Designing a minibinder against a Chitinophaga DUF3575 protein

A phenylalanine sits at the heart of this site, on a strand among glycines and other greasy residues. The target is a DUF3575 domain-containing protein from Chitinophaga, and the binder is a helical miniprotein of 91 residues. Nothing here is measured in a laboratory: the structures are modelled, and each effect is judged from the computed interface.

The target sequence: MKHFYFLFFILILPVTVMSQRRGDTPDSLITGWRISTNIMSLYEPDAGPALAVEYRPNKSWSVLLEGAWICYDLKDVYDLRNEYAPMAKGLRLRPEVRYYLPGRKRKNYVFFFSQELMYKRVNFLEERIVRKGGGTSGDFDYEQLTPYKKTKQLFGTAGKFGFQRFVDRPHHVFIEFYFGIGLKYRTSSYKEQPPVNSYLEDNDKYNWEVRGDGWLLYTPVGFKVGYRF

The starting binder: KEEEERKKKERRRRRRQRSGDLSPSELHAVVEFYSLFAKLFKLFYNSDDGDGDDDGDEEIKKLVMKMLMLMAKYNGRKATIAFSFFFFFLP

This is the structural model for those sequences.
């Protein structure tokens, strides 16, 4: 609960301060609804197609929600394995409040600052060496690489800087790029045991190799292509 | 039960030390990033709308470069991608 109040407070402060400013010169080409897809979501460690919806009620502010359907693990892409199943399945949500900076003369783009929240939950498989044929300890007849199920959750927040540029004359199609730095908190768990007459190699090593609970630096980078209604 | 909980504490302490718990330098990176936001915000609101003010544009580029270099300390691949996008798509 404390973390949600803190994140909510961070989001509210910028809105309150900036809504007190002289926000002038409305431009109907910069308000309204937008939809976009984040191309970089295909190349993140937990990867999959993404969709974002943005509502921009005035020239200064917008709210946005990006959702991604996580379908694969980037490690499998790097390894280029012959046979893969979707080893990662999950969901990532990125609600965001965005402040657009004043436009510059002779520029067809606008810069923005934003504050993002991120939630991600992923079920995936981790291959482990299982020693079989020897009962519950010590002896074994052979080793087998066997997938085991794992779940991770992340909560995070980041400040971001980027720009949005319309690429067509009617100002309907746009590209957008951003990067940011923030913090995220990861939790993970293991829920499976070895089959009868088998045991996992290096059970203690499993605990050392699995990244446990903790804070991590969060560095979002995005490239979106979208459409303004 | 108490022994199991002591072992869990021991494992969490080890993981935080070995698995890369957030370091003081990483925390300072977050704070510095927001400090650079504040500077960049002032440049946009203090500058005339760029009527041939090349000094203002250069200062904006300098601040964006500082933000990218800060990111590069912790993720060089993402920083390179971000630099490429800003260089290629931002005339």
């Amino acid at each position: 609960m404390k973390h949600f109040y803190f994140l909510f407070f961070i989001l509210i402060l910028p809105v309150t301060v900036m809504s007190q400013r002289r926000g002038d010169t409305p431009d109907s080409l910069i308000t309204g609804w937008r939809i976009s897809t984040n191309i970089m979501s295909l190349y993140e460690p937990d990867a999959g197609p993404a969709l974002a919806v943005e509502y921009r009620p005035n020239k200064s502010w917008s709210v946005l929600l990006e959702g991604a359907w996580i379908c694969y693990d980037l490690k499998d892409v790097y390894d280029l394995r012959n046979e893969y199943a979707p080893m990662a399945k999950g969901l990532r949500l990125r609600p965001e409040v965005r402040y657009y900076l004043p436009g510059r003369k002779r520029k067809n783009y606008v810069f923005f600052f934003s504050q993002e929240l991120m939630y991600k939950r992923v079920n995936f498989l981790e291959e482990r060496i299982v020693r079989k044929g020897g009962g519950t300890s010590g002896d074994f007849d052979y080793e087998q690489l066997t997938p085991y199920k794992k779940t991770k959750q992340l909560f995070g927040t980041a400040g971001k800087f980027g720009f949005q540029r319309f690429v067509d004359r009617p100002h309907h199609v746009f590209i957008e790029f951003y990067f940011g730095i923030g913090l995220k908190y990861r939790t993970s768990s293991y829920k499976e045991q070895p089959p009868v007459n088998s045991y996992l190699e290096d059970n203690d090593k499993y605990n050392w190799e699995v990244r446990g609970d903790g804070w991590l630096l969060y560095t979002p980078v995005g490239f979106k292509v979208g459409y303004r209604f | 039960k108490e022994e199991e909980e002591r072992k869990k504490k021991e494992r969490r302490r080890r993981r935080r030390q070995r698995s890369g718990d957030l370091s003081p330098s990483e925390l300072h990176a977050v704070v510095e990033f927001y400090s650079l936001f504040a500077k960049l915000f002032k440049l946009f609101y203090n500058s005339d709308d760029g009527d041939g003010d090349d000094d203002g544009d250069e200062e904006i580029k300098k601040l964006v470069m500082k933000m990218l270099m800060l990111m590069a300390k912790y993720n060089g691949r993402k920083a390179t991608i971000a630099f490429s996008f800003f260089f290629f798509f931002l005339p």

That phenylalanine is the target's Phe179, and the binder's second, third and fourth helices all reach it. Each round mutates the best binder so far, called the reference. The modelled pose shifts in nearly every round, so contacts can change far from a mutation.

We begin with F37Y, G56V and L68W. In the binder's second helix, Phe37 lies against target Phe113 and the Gly159 to Phe161 stretch. In the third, Leu68 touches target Phe179 and Gly56 has no lasting partner. Is this variant a tighter or a looser binder? Tighter, by prediction, and it becomes the reference. Tyr37 hydrogen-bonds to the backbone of target Ser114 and Lys160, Trp68 spans target Phe177 and Phe179, and Val56 stays free. The added hydroxyl and broader ring could both help, though neither is tested alone.

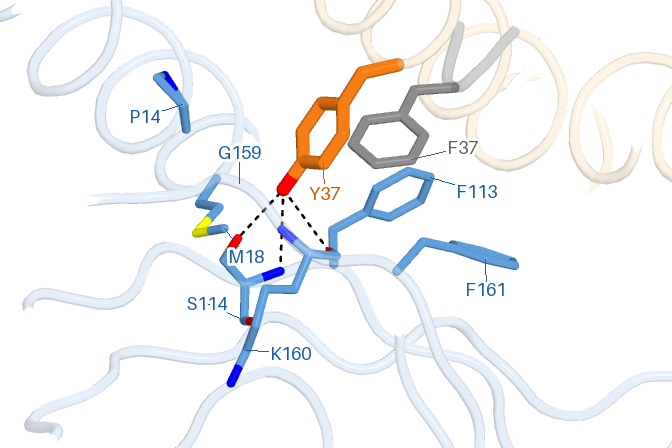
F37Y near target Phe113, Ser114 and Lys160, with the old side chain gray, the new one orange and target residues blue. Dashes in these pictures mark polar contacts in a single prediction; the discussion ignores those that don't recur across predictions.

Now take M71R and F85L. Binder Met71, in the third helix, rests on target Phe179, Ile181, Thr219 and Val221; Phe85, in the fourth, meets target Met40 and Phe223. Do these mutations leave affinity intact? No, predicted affinity drops. Arg71 keeps those neighbours and adds backbone hydrogen bonds to target Thr219 and Pro220, while Leu85 loses its hold. A charge among greasy side chains may cost more than the bonds repay.

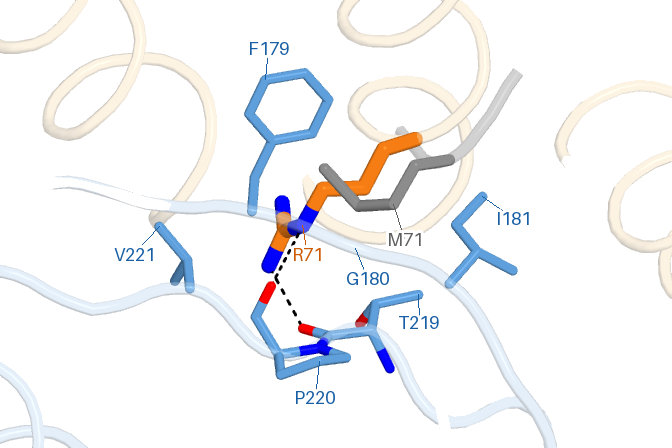
M71R near target Phe179, Thr219 and Pro220, with the old binder overlaid on the new pose.

Next come Y45D, G50N and M71K. Binder Tyr45 only grazes target Arg21, Gly50 brushes target Arg104 and Lys105, and Met71 fills its hydrophobic patch. How does this binder compare with the reference? It is predicted to bind far worse. Asp45 and Asn50 find no partners, and Lys71 occupies the same patch without hydrogen bonds. Burying a charge is again the likely trouble, although the other mutations may contribute.

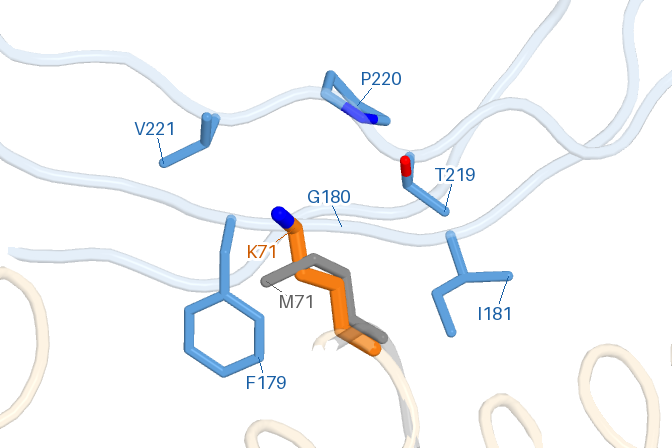
M71K among target Phe179, Ile181, Thr219 and Val221.

Consider I60T, F86N and F89M. Binder Ile60 skims target Arg104; in the fourth helix, Phe86 touches target Phe163 and Phe177, and Phe89 touches target Phe223. How does this look for binding? Unremarkable, with predicted binding about unchanged, so the reference stays. Thr60 is free, Asn86 retains target Phe177, and Met89 moves to target Ile175. This end of the helix seems accommodating.

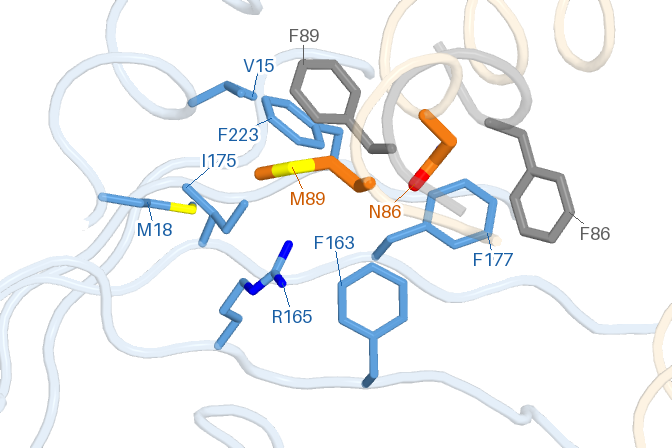
F89M and F86N near target Phe163, Ile175, Phe177 and Phe223.

L40Y, F41L and F44A all fall in the binder's second helix. Leu40 contacts target Phe113 and Phe161; Phe41 contacts target Val17, Tyr99 and Phe113; Phe44 covers target Leu101, Phe111, Phe113 and Phe161. What do they do to the strength of the complex? They weaken it greatly in the model. Tyr40 trades target Phe113 for Leu101, Leu41 loses target Tyr99, and Ala44 keeps only target Leu101. Dismantling an aromatic cluster probably explains this, though no single mutation can be blamed.

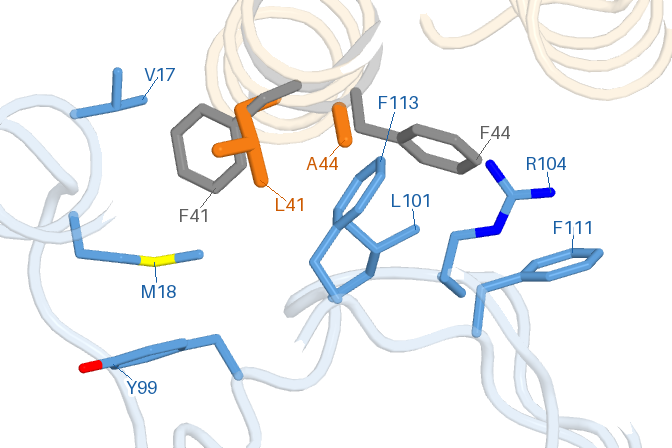
F44A and F41L near target Tyr99, Leu101, Phe111 and Phe113.

Try V30L, D51F and L90M. Binder Val30, in the second helix, touches target Ile10 and Leu183. In the binder's loops, Asp51 grazes target Lys105 and Leu90 is unengaged. Tighter or looser? Neither; predicted affinity roughly matches the reference. Leu30 lies along target Ile181 to Leu183, Met90 finds target Phe163, and Phe51 finds nothing. Packing lost elsewhere may offset the gains.

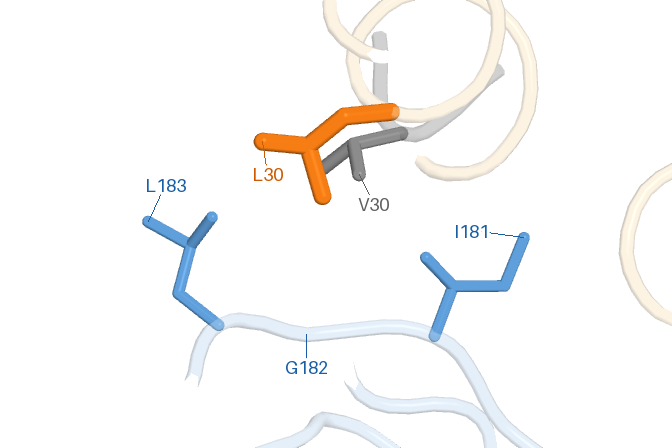
V30L beside target Ile181, Gly182 and Leu183, with the old binder overlaid on the new pose.

Now R16K, W68Y and F89N. Binder Arg16, in the first helix, brushes target Asn207, Trp68 covers target Phe177 and Phe179, and Phe89 meets target Phe223. Does affinity survive? Yes, it is predicted to stay about intact. Lys16 is free, Tyr68 keeps target Phe179, and Asn89 lies by target Phe163 and Phe177. Another aromatic ring apparently serves at 68.

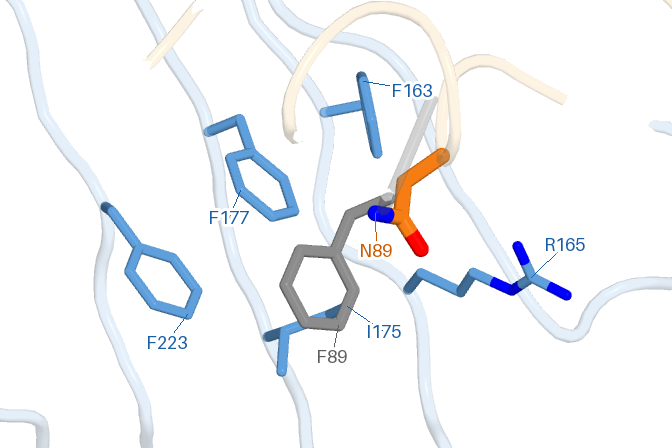
F89N near target Phe163, Phe177 and Phe223.

A82T and F86P alter the binder's fourth helix, where Ala82 touches target Met40 and Phe177, and Phe86 touches target Phe163 and Phe177. How does the variant compare? It is expected to bind comparably. Both positions lose their contacts, and proline usually disturbs a helix, so the contacts do not explain this tolerance.

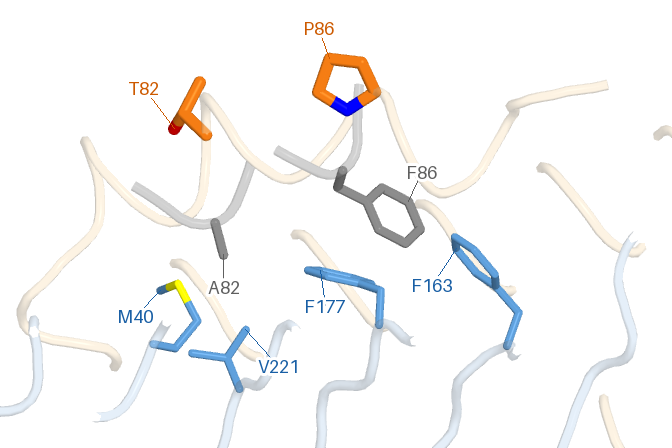
F86P and A82T near target Met40, Phe163 and Phe177.

Take A38Q and N75A. Binder Ala38, in the second helix, has no steady partner, while Asn75, in the third, hydrogen-bonds to the backbone and side chain of target Thr219. How does this pair look? Promising: predicted binding improves, and this becomes the reference. Gln38 is unengaged and Ala75 only grazes target Thr219. However, binder Trp68 and Ala82 now reach target Val221, and binder Asp57 forms a salt bridge with target Lys105. A smaller residue at 75 may let the helices settle better, but Gln38 could also matter.

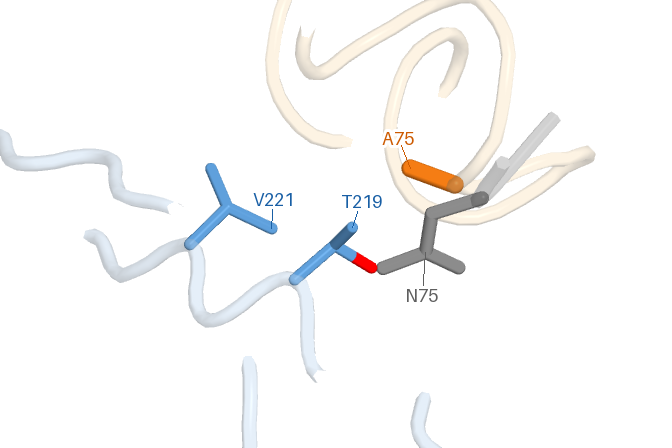
N75A beside target Thr219 and Val221.

Next are F33I and K78L. Binder Phe33, in the second helix, lies over target Phe179, Gly180 and Ile181. Lys78, in the fourth, hydrogen-bonds to target Thr219 and leans on target Val221. What happens to the complex? The prediction is that it weakens. Ile33 keeps only target Ile181, Leu78 turns to target Tyr43, and binder Tyr37 loses its bonds to target Ser114 and Lys160. Losing either the flat ring over glycine or the polar anchor could be responsible.

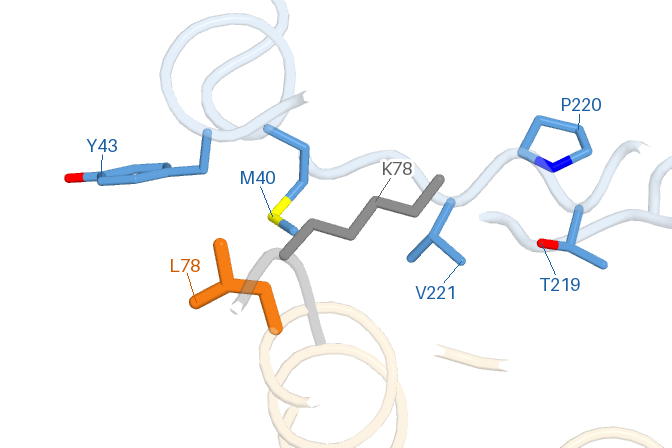
K78L near target Tyr43, Thr219 and Val221.

Consider Y45K and D49E. Binder Tyr45 has no lasting contact in this reference, and Asp49, in a loop, skims target Pro102 and Gly103. Is the variant tighter or looser? Neither, according to the model. Neither new side chain engages the target, which suggests that both positions are peripheral.

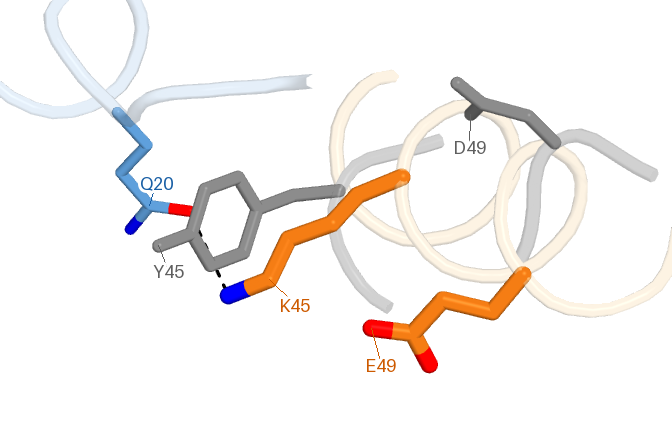
D49E and Y45K with target Gln20, the old binder overlaid on the new pose.

Now R18A and A82V. Binder Arg18, in the first helix, grazes target Trp208 and Glu209, while Ala82 sits against target Met40 and Val221. Is affinity preserved? No, computed affinity falls. Ala18 is free and Val82 keeps the same partners, but the binder loses contacts with target Arg104 and Lys105. Crowding at 82 is possible, yet similarly sized threonine was tolerated alongside F86P in the previous reference, so the cause is uncertain.

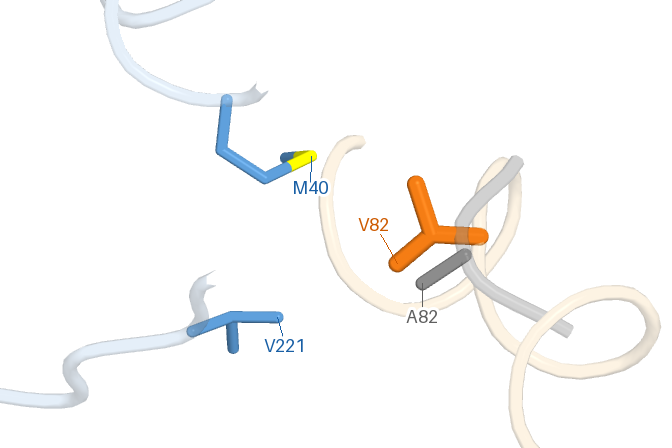
A82V beside target Met40 and Val221, with the old binder overlaid on the new pose.

With V31A and P91Q, we change binder Val31, which has no partner, and the terminal Pro91, which touches target Tyr109. How does this compare with the reference? Predicted binding is comparable. Neither replacement contacts the target, so the terminal contact seems dispensable.

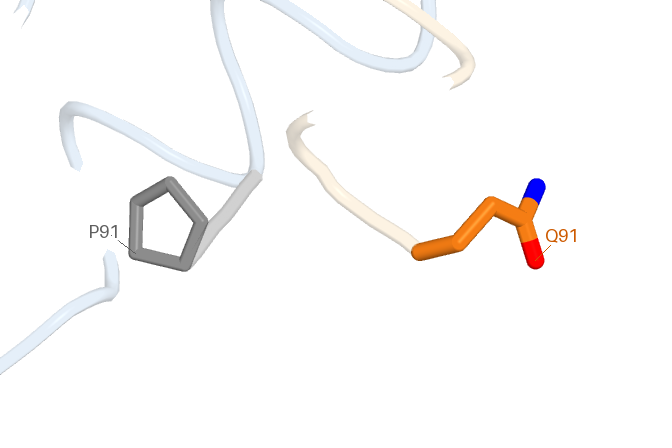
P91Q with the old binder overlaid on the new pose and no target residue near enough to draw.

D49E returns with P91G. Binder Asp49 skims target Pro102 and Gly103, and Pro91 rests on target Tyr109. How does this look? Unremarkable, with little predicted change. Glu49 reaches target Pro102 and Gly91 lets go, both probably too marginal to matter.

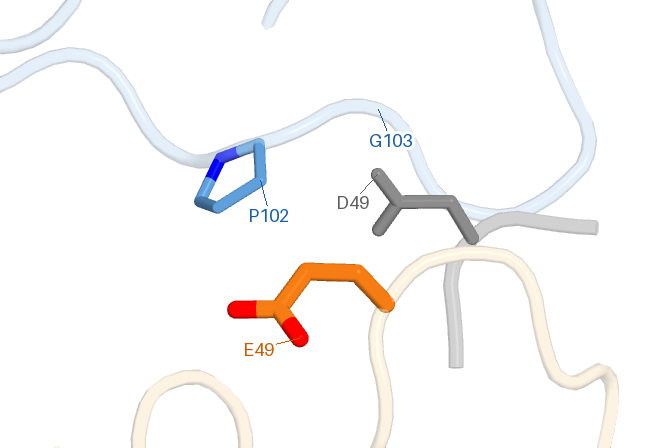
D49E near target Pro102 and Gly103, with the old binder overlaid on the new pose.

Try V30M, D49E and F85L. Binder Val30 now grazes target Ile181, Leu183 and Leu217, Asp49 skims the same target loop, and Phe85 contacts target Ile39, Met40, Tyr43 and Phe223. What do they do to the complex? Nothing notable in the prediction. Met30 settles on target Gly182 and Leu183, Glu49 touches target Pro102, and Leu85 keeps only target Phe223. Tolerance of Leu85 here points toward Arg71 as the earlier liability, although the reference differs.

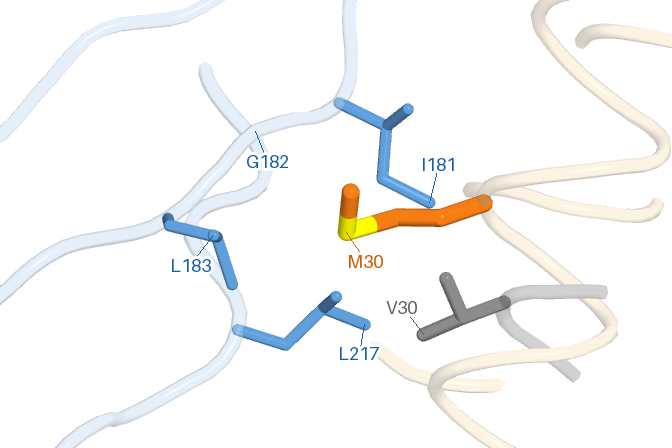
V30M near target Ile181, Gly182, Leu183 and Leu217.

E10K and V30M change binder Glu10, unengaged in the first helix, and the lightly touching Val30. Tighter or looser? Neither; modelled affinity is about the same. Lys10 stays free and Met30 again meets target Gly182 and Leu183. Binder Tyr34 gains packing on target Ile181 as binder Met71 loses it, perhaps an even trade.

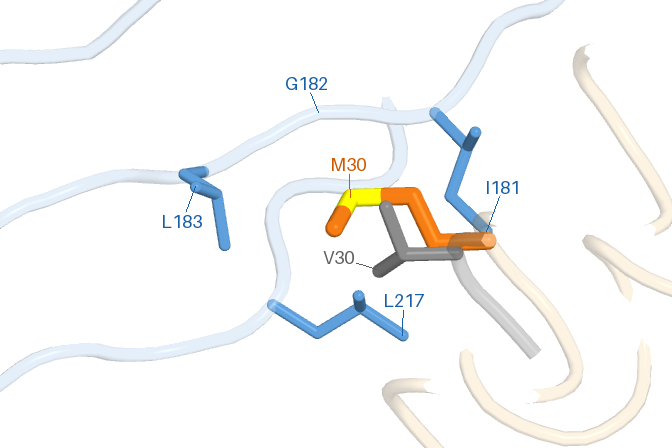
V30M beside target Ile181, Gly182 and Leu183.

The best design carries F37Y, A38Q, G56V, L68W and N75A. It has a confidently modelled interface and is predicted to bind better than the start.

Its sequence: KEEEERKKKERRRRRRQRSGDLSPSELHAVVEFYSLYQKLFKLFYNSDDGDGDDDVDEEIKKLVMKMWMLMAKYAGRKATIAFSFFFFFLP

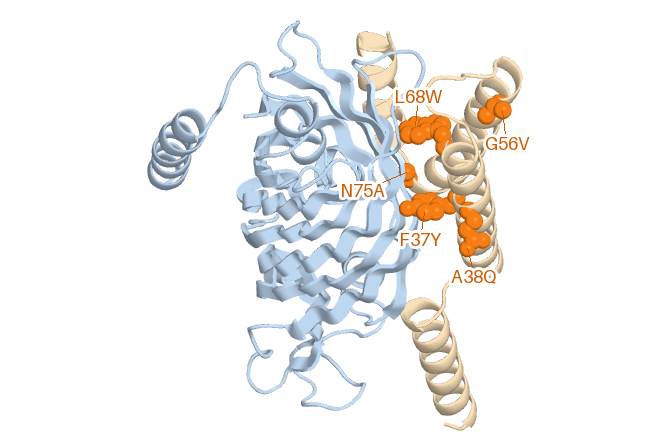
The final complex, with the target pale blue, the binder pale orange and side chains that differ from the start as orange spheres.

What does this target want? The predictions favor broad hydrophobic coverage of its strands, with a few polar anchors. On the binder, that means Phe33 over target Gly180, Leu40, Phe41 and Phe44 around target Phe113, an aromatic at 68 and methionine at 71 against target Phe179. Tyr37 bonds to the target's backbone and Lys78 to target Thr219, while alanine suits 75 and is the safer choice at 82. Because mutations came in groups, these individual preferences are inferences. Binder positions 30, 49 and 85 to 91 appear forgiving. The predictions argue against placing a positive charge at 71, shrinking the second helix's aromatic rings, or assuming that extra hydrogen bonds mean tighter binding.